Tuning an antibody Fv against MobC

The target was MobC, a plasmid mobilization relaxosome protein from Fusobacteriaceae, or possibly one domain of it: MKNLSVRLNEEDYNILEIKSNALGVTKNEFIRRIIRLSVIDNIEDFNTNLKELLLLKRSLSNNINQLAKKGHNVEKFEEVKKELDELWESLNQ

The starting binder was an antibody Fv: VH: QVQLVQSGAEVKKPGASVKVSCKASGYTFTSYNIHWVRQAPGQGLEWMGYIYPGDGKTKYNEKFRGKATMTSDTSASTAYMELSSLRSDDTAVYYCARDFFLKNAMAYWGQGTTVTVSS VL: DIVMTQSPSTLSASVGDRVTITCKASQDIFFTLAWYQQKPGKAPKLLISDADILESGVPSRFSGSGSGTEFTLTISSLQPDDFATYFCQQDLFTPFTFGQGTKLEIK

The predicted pose of the binder on its target:
């Protein structure tokens, strides 16, 4: 078994403690499980999906902001913004 | 025509609080984020956070969580940032800035508010 | 936090020169990079968003390029009005960090 020393800020340490306790495992076992369950072998797919979302947001942003410059109200696009913001939040967890 | 007008310069003593205002005009106030950016004398720019006046949600740079409080008043089309427990290293120019719809680049800036903290 | 590193910190140039300013990100930010110009005592001014989109009213001698972790701001023929400090900023993930700035001075 190899040792690893990691510095965590107080917030991250408390999150680790809460989640490991909820699962009934040690902090070390929680970390080992996260490593094994990581989607790191899908990192290229994650980056591709993130890039595609960014390209969609760029296209919508350009079009909607051009309408706003011409005096159009952008309020009718707020539901689309809400949906994209929620998707963005889910990808950044 | 988009315009952000900030409140005037402030001189404060250590331990005091200050509330900077940013009055917006020329656009739908609730549709865009208002960002706050600080610049200490002779230094670069530092992003502090934003508020979305449409729902009042905020995001803070963790460095300023607990120091800065961002709010808005939609009826006055005005965003606010309050700095608490001022220290001499809080001396800076504080900017508000509006972004784009669905893009966080800051397209329009207020003129800046100088906050000076000295004993 | 994503660290943004600009180079050079100071650049001396003459009117008419072609200048480039480089910005490096500590991780992939795709195209989510903005460039700002700031003159003494003034607020920053957005020049370029999304790496290469020129803001309305900004002279065409300004251009941006790059993706991923390396980006450049280019001024094709320097004018007197262009002597200022330039900042890059990533807007992919909060905190939306700035580079430390590049002061462009007259030679």
């Amino acid at each position: 078994m190899k040792n690893l020393s990691v510095r965590l800020n107080e917030e991250d340490y408390n999150i680790l403690e809460i989640k490991s306790n909820a699962l009934g495992v040690t902090k070390n076992e929680f970390i080992r499980r996260i490593i094994r369950l990581s989607v790191i072998d899908n990192i290229e797919d994650f980056n591709t999906n993130l890039k595609e979302l960014l390209l969609l947001k760029r296209s919508l942003s350009n079009n909607i902001n051009q309408l706003a410059k011409k005096g159009h109200n952008v309020e009718k696009f707020e539901e689309v913004k809400k949906e994209l913001d929620e998707l963005w939040e889910s990808l950044n967890q | 025509q988009v315009q952000l007008v900030q409140s005037g310069a402030e001189v404060k003593k250590p331990g005091a609080s200050v509330k900077v205002s940013c009055k917006a005009s020329g656009y739908t106030f609730t549709s865009y984020n208002i960002h706050w950016v600080r610049q200490a004398p002779g230094q670069g720019l530092e992003w502090m956070g934003y508020i979305y006046p449409g729902d009042g949600k905020t995001k803070y740079n963790e460095k300023f969580r607990g120091k800065a409080t961002m709010t808005s008043d939609t009826s006055a089309s005005t965003a606010y940032m309050e700095l608490s427990s001022l220290r001499s290293d809080d001396t800076a120019v504080y900017y508000c800035a509006r972004d784009f719809f669905l893009k966080n680049a800051m397209a329009y800036w207020g003129q800046g508010t100088t906050v000076t903290v000295s004993s | 936090d994503i660290v943004m590193t600009q180079s050079p910190s100071t650049l001396s140039a003459s009117v008419g020169d072609r200048v480039t300013i480089t910005c490096k990100a500590s991780q992939d930010i795709f195209f989510t990079l903005a460039w700002y110009q700031q003159k003494p005592g003034k607020a920053p001014k957005l020049l370029i968003s999304d790496a290469d989109i020129l803001e309305s009213g900004v002279p065409s001698r300004f251009s941006g390029s790059g993706s991923g972790t390396e980006f450049t701001l280019t001024i094709s023929s320097l004018q007197p009005d262009d002597f200022a400090t330039y900042f890059c900023q990533q807007d992919l993930f909060t905190p939306f960090t700035f580079g430390q700035g590049t002061k462009l001075e007259i030679k």

The site was largely helical. The binder's heavy chain (HC) covered target residues from S61 to L84, while its light chain (LC) lay against L50, L54, R58 and W88. Binder residues carry HC or LC here, target residues have no prefix, and numbering is sequential along each chain.

All structures and outcomes came from computation, with no affinity ever measured. Each trial made one mutation in the best design so far, called the reference.

Trial 1 was HC L102N, in CDR-H3, where the leucine rested against S61, K81 and L84. The mutation was predicted to impair binding and was dropped. Asparagine hydrogen-bonded to K57 and S61 but gave up L84, and LC D52 lost its salt bridge to R58. New polar bonds apparently could not replace nonpolar packing.

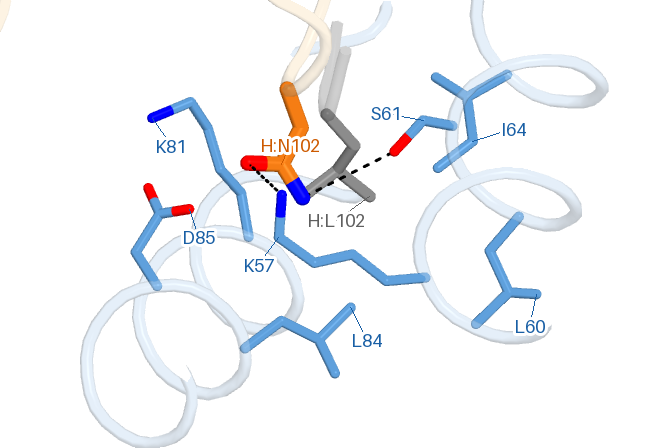
HC L102N near K57, S61, K81 and L84, with the old side chain gray, the new one orange and target residues blue. Only one of the repeated predictions is pictured each time, with dashes for its possible hydrogen bonds; the discussion ignores those that don't recur across predictions.

Trial 2, LC F93Y, added a hydroxyl to a CDR-L3 ring lying against W88 and N92. Predicted binding was about the same, so the reference stayed. Tyrosine kept the W88 packing and hydrogen-bonded to N92, a bond that may have only repaid the cost of displacing water.

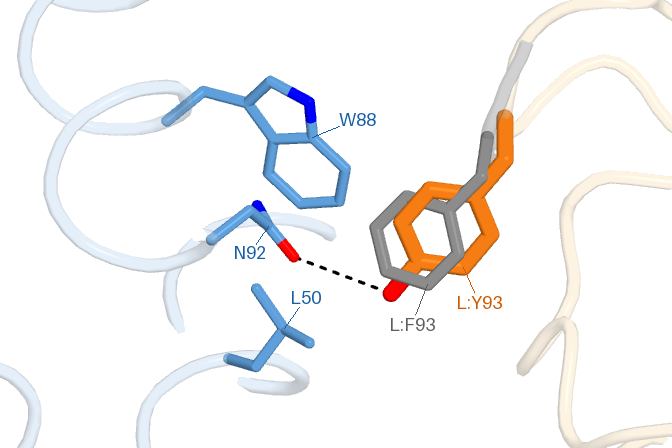
LC F93Y beside target L50, W88 and N92.

In trial 3, HC K103N replaced a CDR-H3 lysine that just grazed S61 and N62. Expected binding hardly moved, and the mutation was set aside. Asparagine brushed S61, and neighboring HC L102 picked up L60. The lysine's charge seemed to matter little.

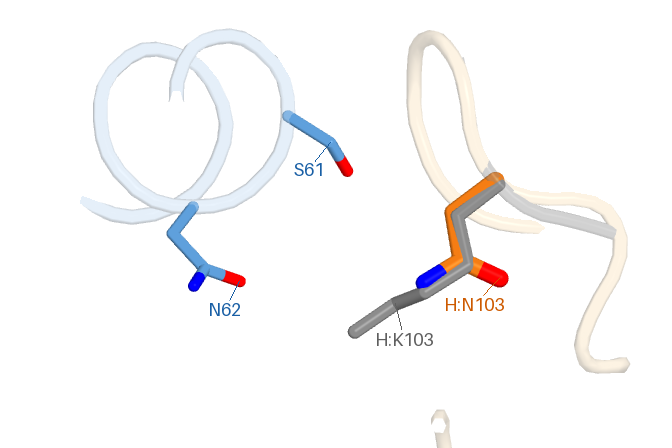
HC K103N beside target S61 and N62.

Trial 4 brought LC I53D to CDR-L2, where isoleucine made only glancing contact with R58 and N62. The result was a better predicted binder and became the reference. Aspartate formed a salt bridge with R58, and LC D50 gained a backbone hydrogen bond to it. A carboxylate probably suited this positive spot better than a hydrocarbon did.

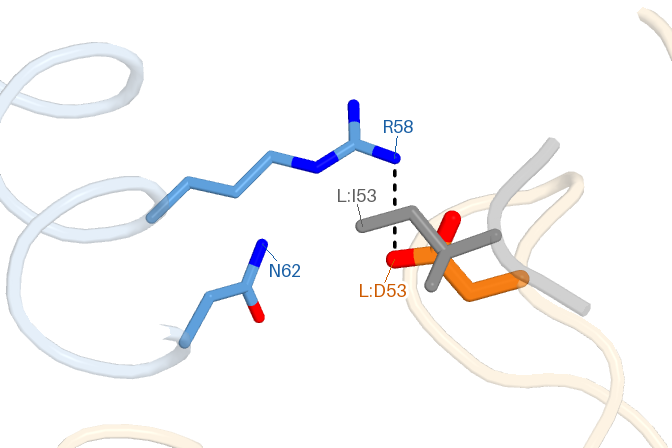
LC I53D with target R58 and N62.

Further along that loop, trial 5 tested LC S56Y, at a serine that scarcely reached K69. Binding was predicted to be essentially unchanged, and serine stayed. Tyrosine did lie against K69, but leaning on a flexible lysine may have been worth little.

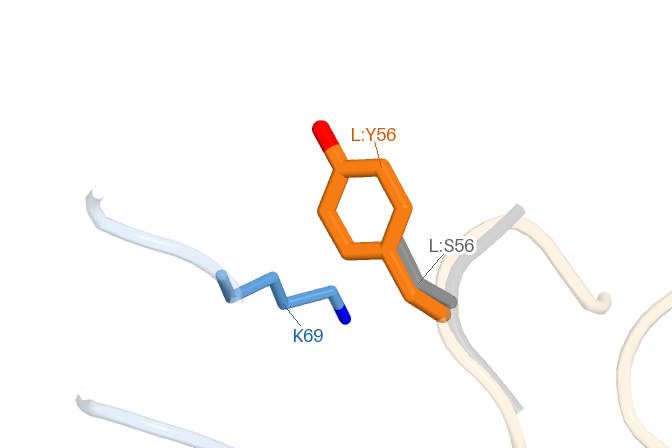
LC S56Y next to target K69.

Trial 6 was HC F101P. This CDR-H3 phenylalanine touched I64, V74, F77, E78 and K81, and its backbone hydrogen-bonded to S61 and N65. The variant was expected to be a weaker binder and was discarded. Proline kept only I64, although HC S31 gained packing on E78. Proline has no amide hydrogen and restricts the backbone, which could explain why both bonds vanished.

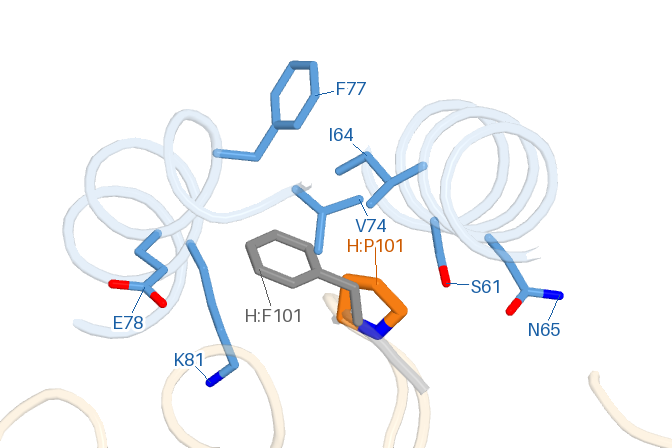
HC F101P among target S61, I64, N65, V74 and F77.

In trial 7, LC T32A shortened a CDR-L1 threonine that sat against L54. This was predicted to improve binding, and it joined LC I53D in the reference. Alanine had no persistent target contact, and LC D50 lost its backbone bond to R58. The contacts did not explain the gain.

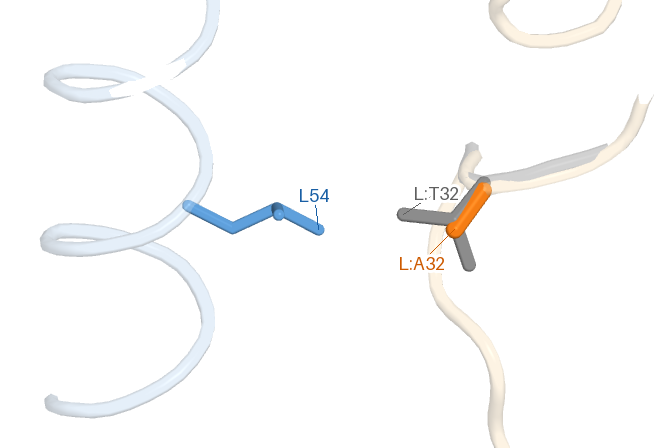
LC T32A next to target L54.

Trial 8, HC S31G, removed a CDR-H1 side chain that hydrogen-bonded to E78. The design was a comparable predicted binder, so the reference held. Glycine only skimmed V74 and K81. HC T30 switched its hydrogen bond from E78 to E75, and HC Y52 traded packing on K82 for E78, so gains and losses may have balanced.

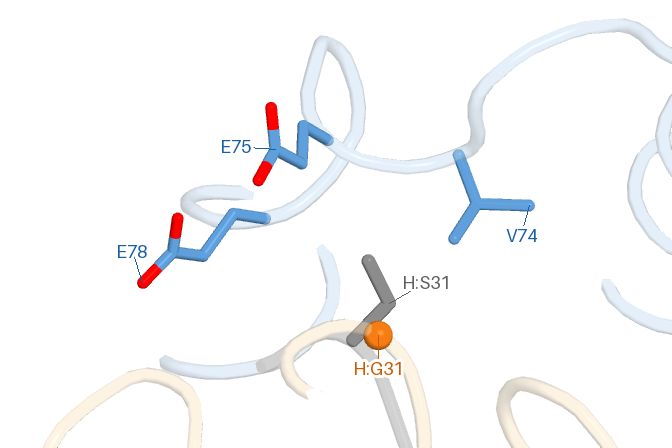
HC S31G with target V74, E75 and E78.

Trial 9 made LC T94H in CDR-L3, where threonine had a backbone hydrogen bond to N92. A poorer predicted binder resulted, and threonine was retained. Histidine barely reached E89 and N92, and the bond was gone. So were the LC L92 backbone bond to W88 and HC contacts with E78 and K82, though LC D50 regained its backbone bond to R58. The bulkier ring may have displaced the loop.

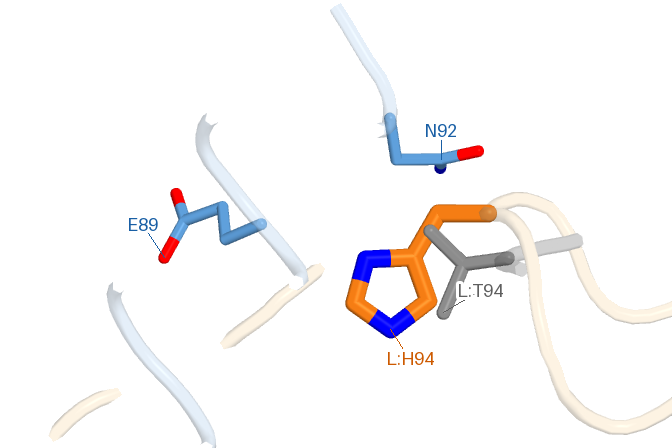
LC T94H beside target E89 and N92.

Trial 10 was HC G54S, at a CDR-H2 glycine with no lasting target contact. This variant was expected to be a stronger binder and became the reference, keeping both LC mutations. Serine hydrogen-bonded to E78 and K82, and HC S31 gained packing on E78. A hydroxyl can both donate and accept hydrogen bonds, which likely suited this oppositely charged pair.

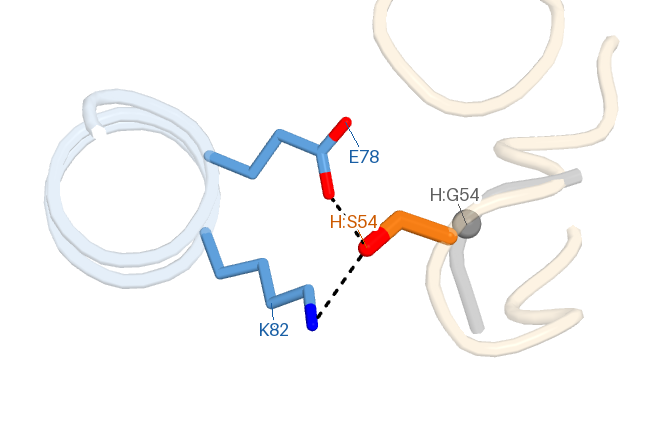
HC G54S with target E78 and K82.

Trial 11 tested HC F101I. The phenylalanine now touched I64, V74, F77 and K81, still with backbone bonds to S61 and N65. Predicted binding stayed about level, and the mutation was not adopted. Isoleucine lost F77 and K81 but preserved I64, V74 and both bonds. Set beside proline, this suggested that backbone bonding and some nonpolar bulk mattered more than the aromatic ring.

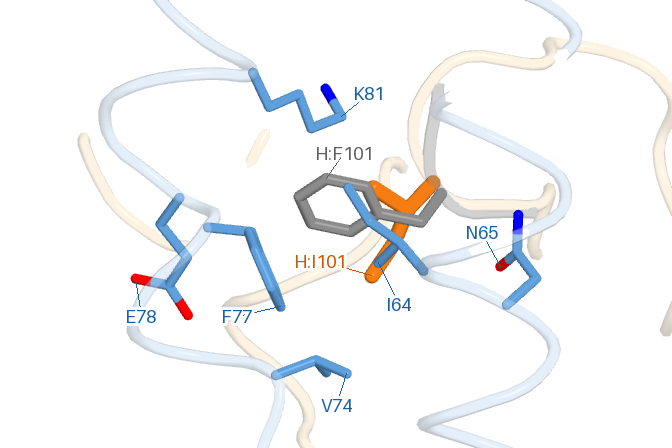
HC F101I among target I64, N65, V74, F77 and K81.

In trial 12, HC L102S replaced the leucine lying against S61, K81 and L84. It was predicted to impair binding, so leucine stayed. Serine exchanged that packing for a backbone bond to K57 and a hydrogen bond to D85. Contacts around K82 rearranged, and HC F101 lost V74. As with asparagine, a polar group seemed a poor substitute for leucine's nonpolar surface.

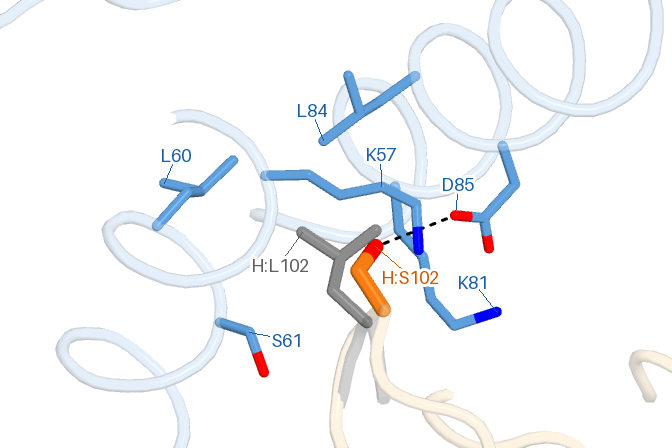
HC L102S near target K57, S61, K81, L84 and D85.

Trial 13, HC Y32L, changed a CDR-H1 tyrosine that by now only brushed N65, A68 and V74. The design was a poorer predicted binder and was left behind. Leucine held no steady contact, and HC T30 and HC S31 lost their hydrogen bonds to E78, although HC L102 gained L60. The tyrosine may have been holding its neighbors in position.

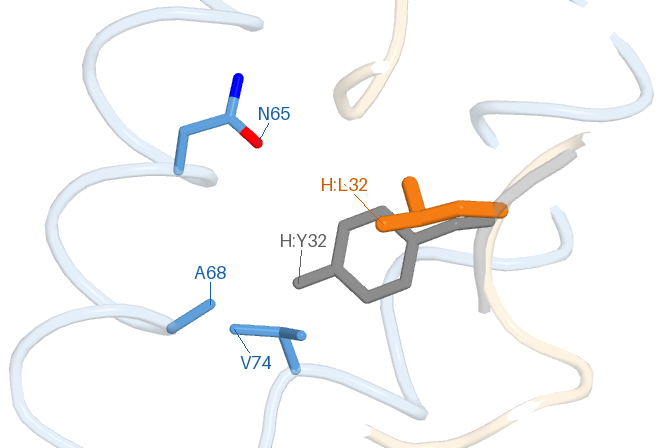
HC Y32L with target N65, A68 and V74.

Trial 14 made HC Y32D, at the same lightly touching tyrosine. This variant was expected to be a much weaker binder and was rejected. Aspartate also sat out of contact, HC L102 again gained L60, and HC S31 lost both its bonds and its packing with E78. Beyond removing the ring, adding negative charge to a loop facing E78 may have deepened the loss.

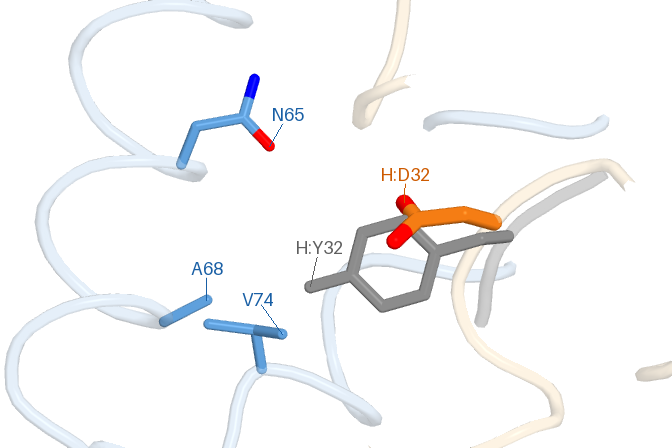
HC Y32D with target N65, A68 and V74.

Trial 15 was HC Y52E, in CDR-H2, where tyrosine lay across E78, K81 and K82. The mutation was predicted to impair binding severely and was not kept. Glutamate lost that packing and sat near the like-charged D85, while HC S54 lost both hydrogen bonds and HC S31 its packing on E78. Repulsion and the missing ring probably both contributed.

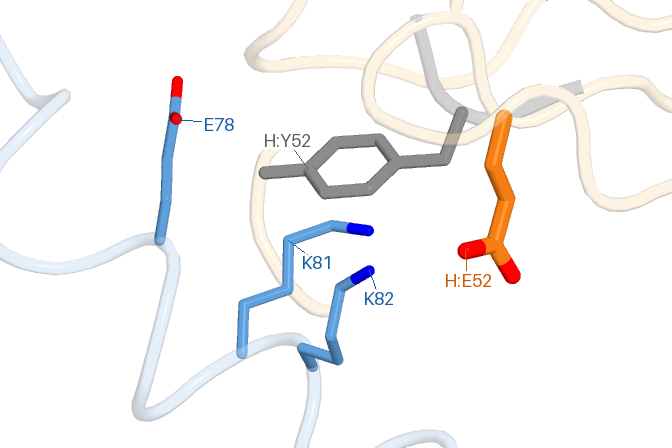
HC Y52E beside target E78, K81 and K82.

In trial 16, LC F93L replaced a ring that now contacted L50, W88, L91 and N92. The outcome was a poorer predicted binder, and the reference stood. Leucine kept only W88 and N92, LC F30 lost L50, and LC T94 lost its backbone bond to N92. Since tyrosine had been tolerated earlier, the position seemed to favor an aromatic ring's reach.

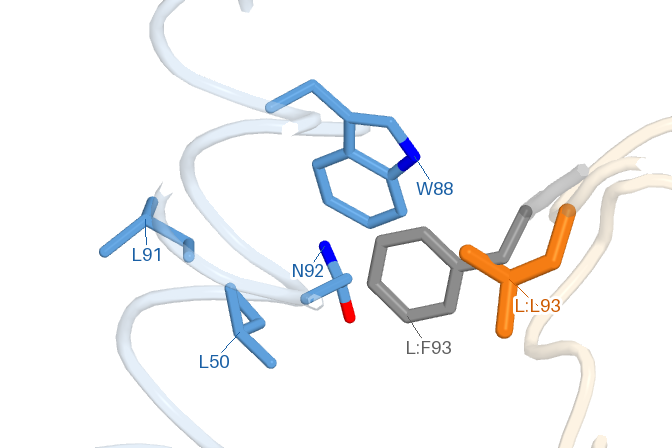
LC F93L among target L50, W88, L91 and N92.

The best design overall came from trial 10 and carried LC I53D, LC T32A and HC G54S. It was a far better predicted binder than the start, with a confidently modelled interface: VH: QVQLVQSGAEVKKPGASVKVSCKASGYTFTSYNIHWVRQAPGQGLEWMGYIYPSDGKTKYNEKFRGKATMTSDTSASTAYMELSSLRSDDTAVYYCARDFFLKNAMAYWGQGTTVTVSS VL: DIVMTQSPSTLSASVGDRVTITCKASQDIFFALAWYQQKPGKAPKLLISDADDLESGVPSRFSGSGSGTEFTLTISSLQPDDFATYFCQQDLFTPFTFGQGTKLEIK

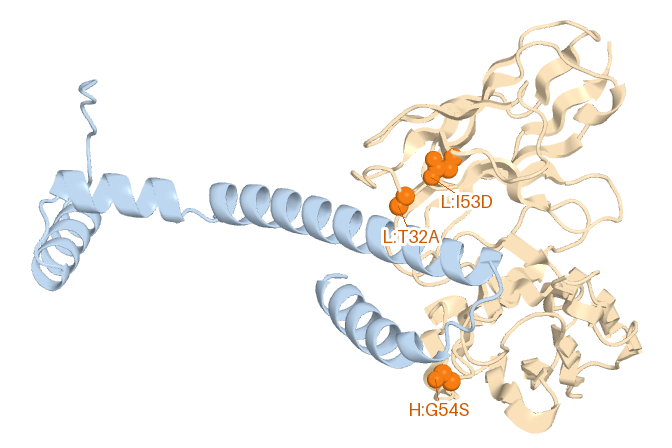
The final complex, with the target pale blue, the binder pale orange and side chains that differ from the start as orange spheres.

So what did MobC want from a binder? In CDR-H3, the predictions favored leucine at HC 102 against L84, and phenylalanine or isoleucine at HC 101 with its backbone bonded to S61 and N65. They favored aromatic rings at HC 52 across E78, K81 and K82, at LC 93 against W88, and at HC 32, perhaps as loop support. LC F30, LC F31 and LC L92 covered L54 but were never varied, and beside them alanine was preferred to threonine at LC 32.

Polar groups were favored where little packing had to be sacrificed: aspartate at LC 53 for R58, and serine at HC 54 for E78 and K82. The predictions argued against small polar residues at HC 102, proline at HC 101, histidine at LC 94, leucine in place of the rings at HC 32 and LC 93, and above all acidic residues at HC 32 or HC 52.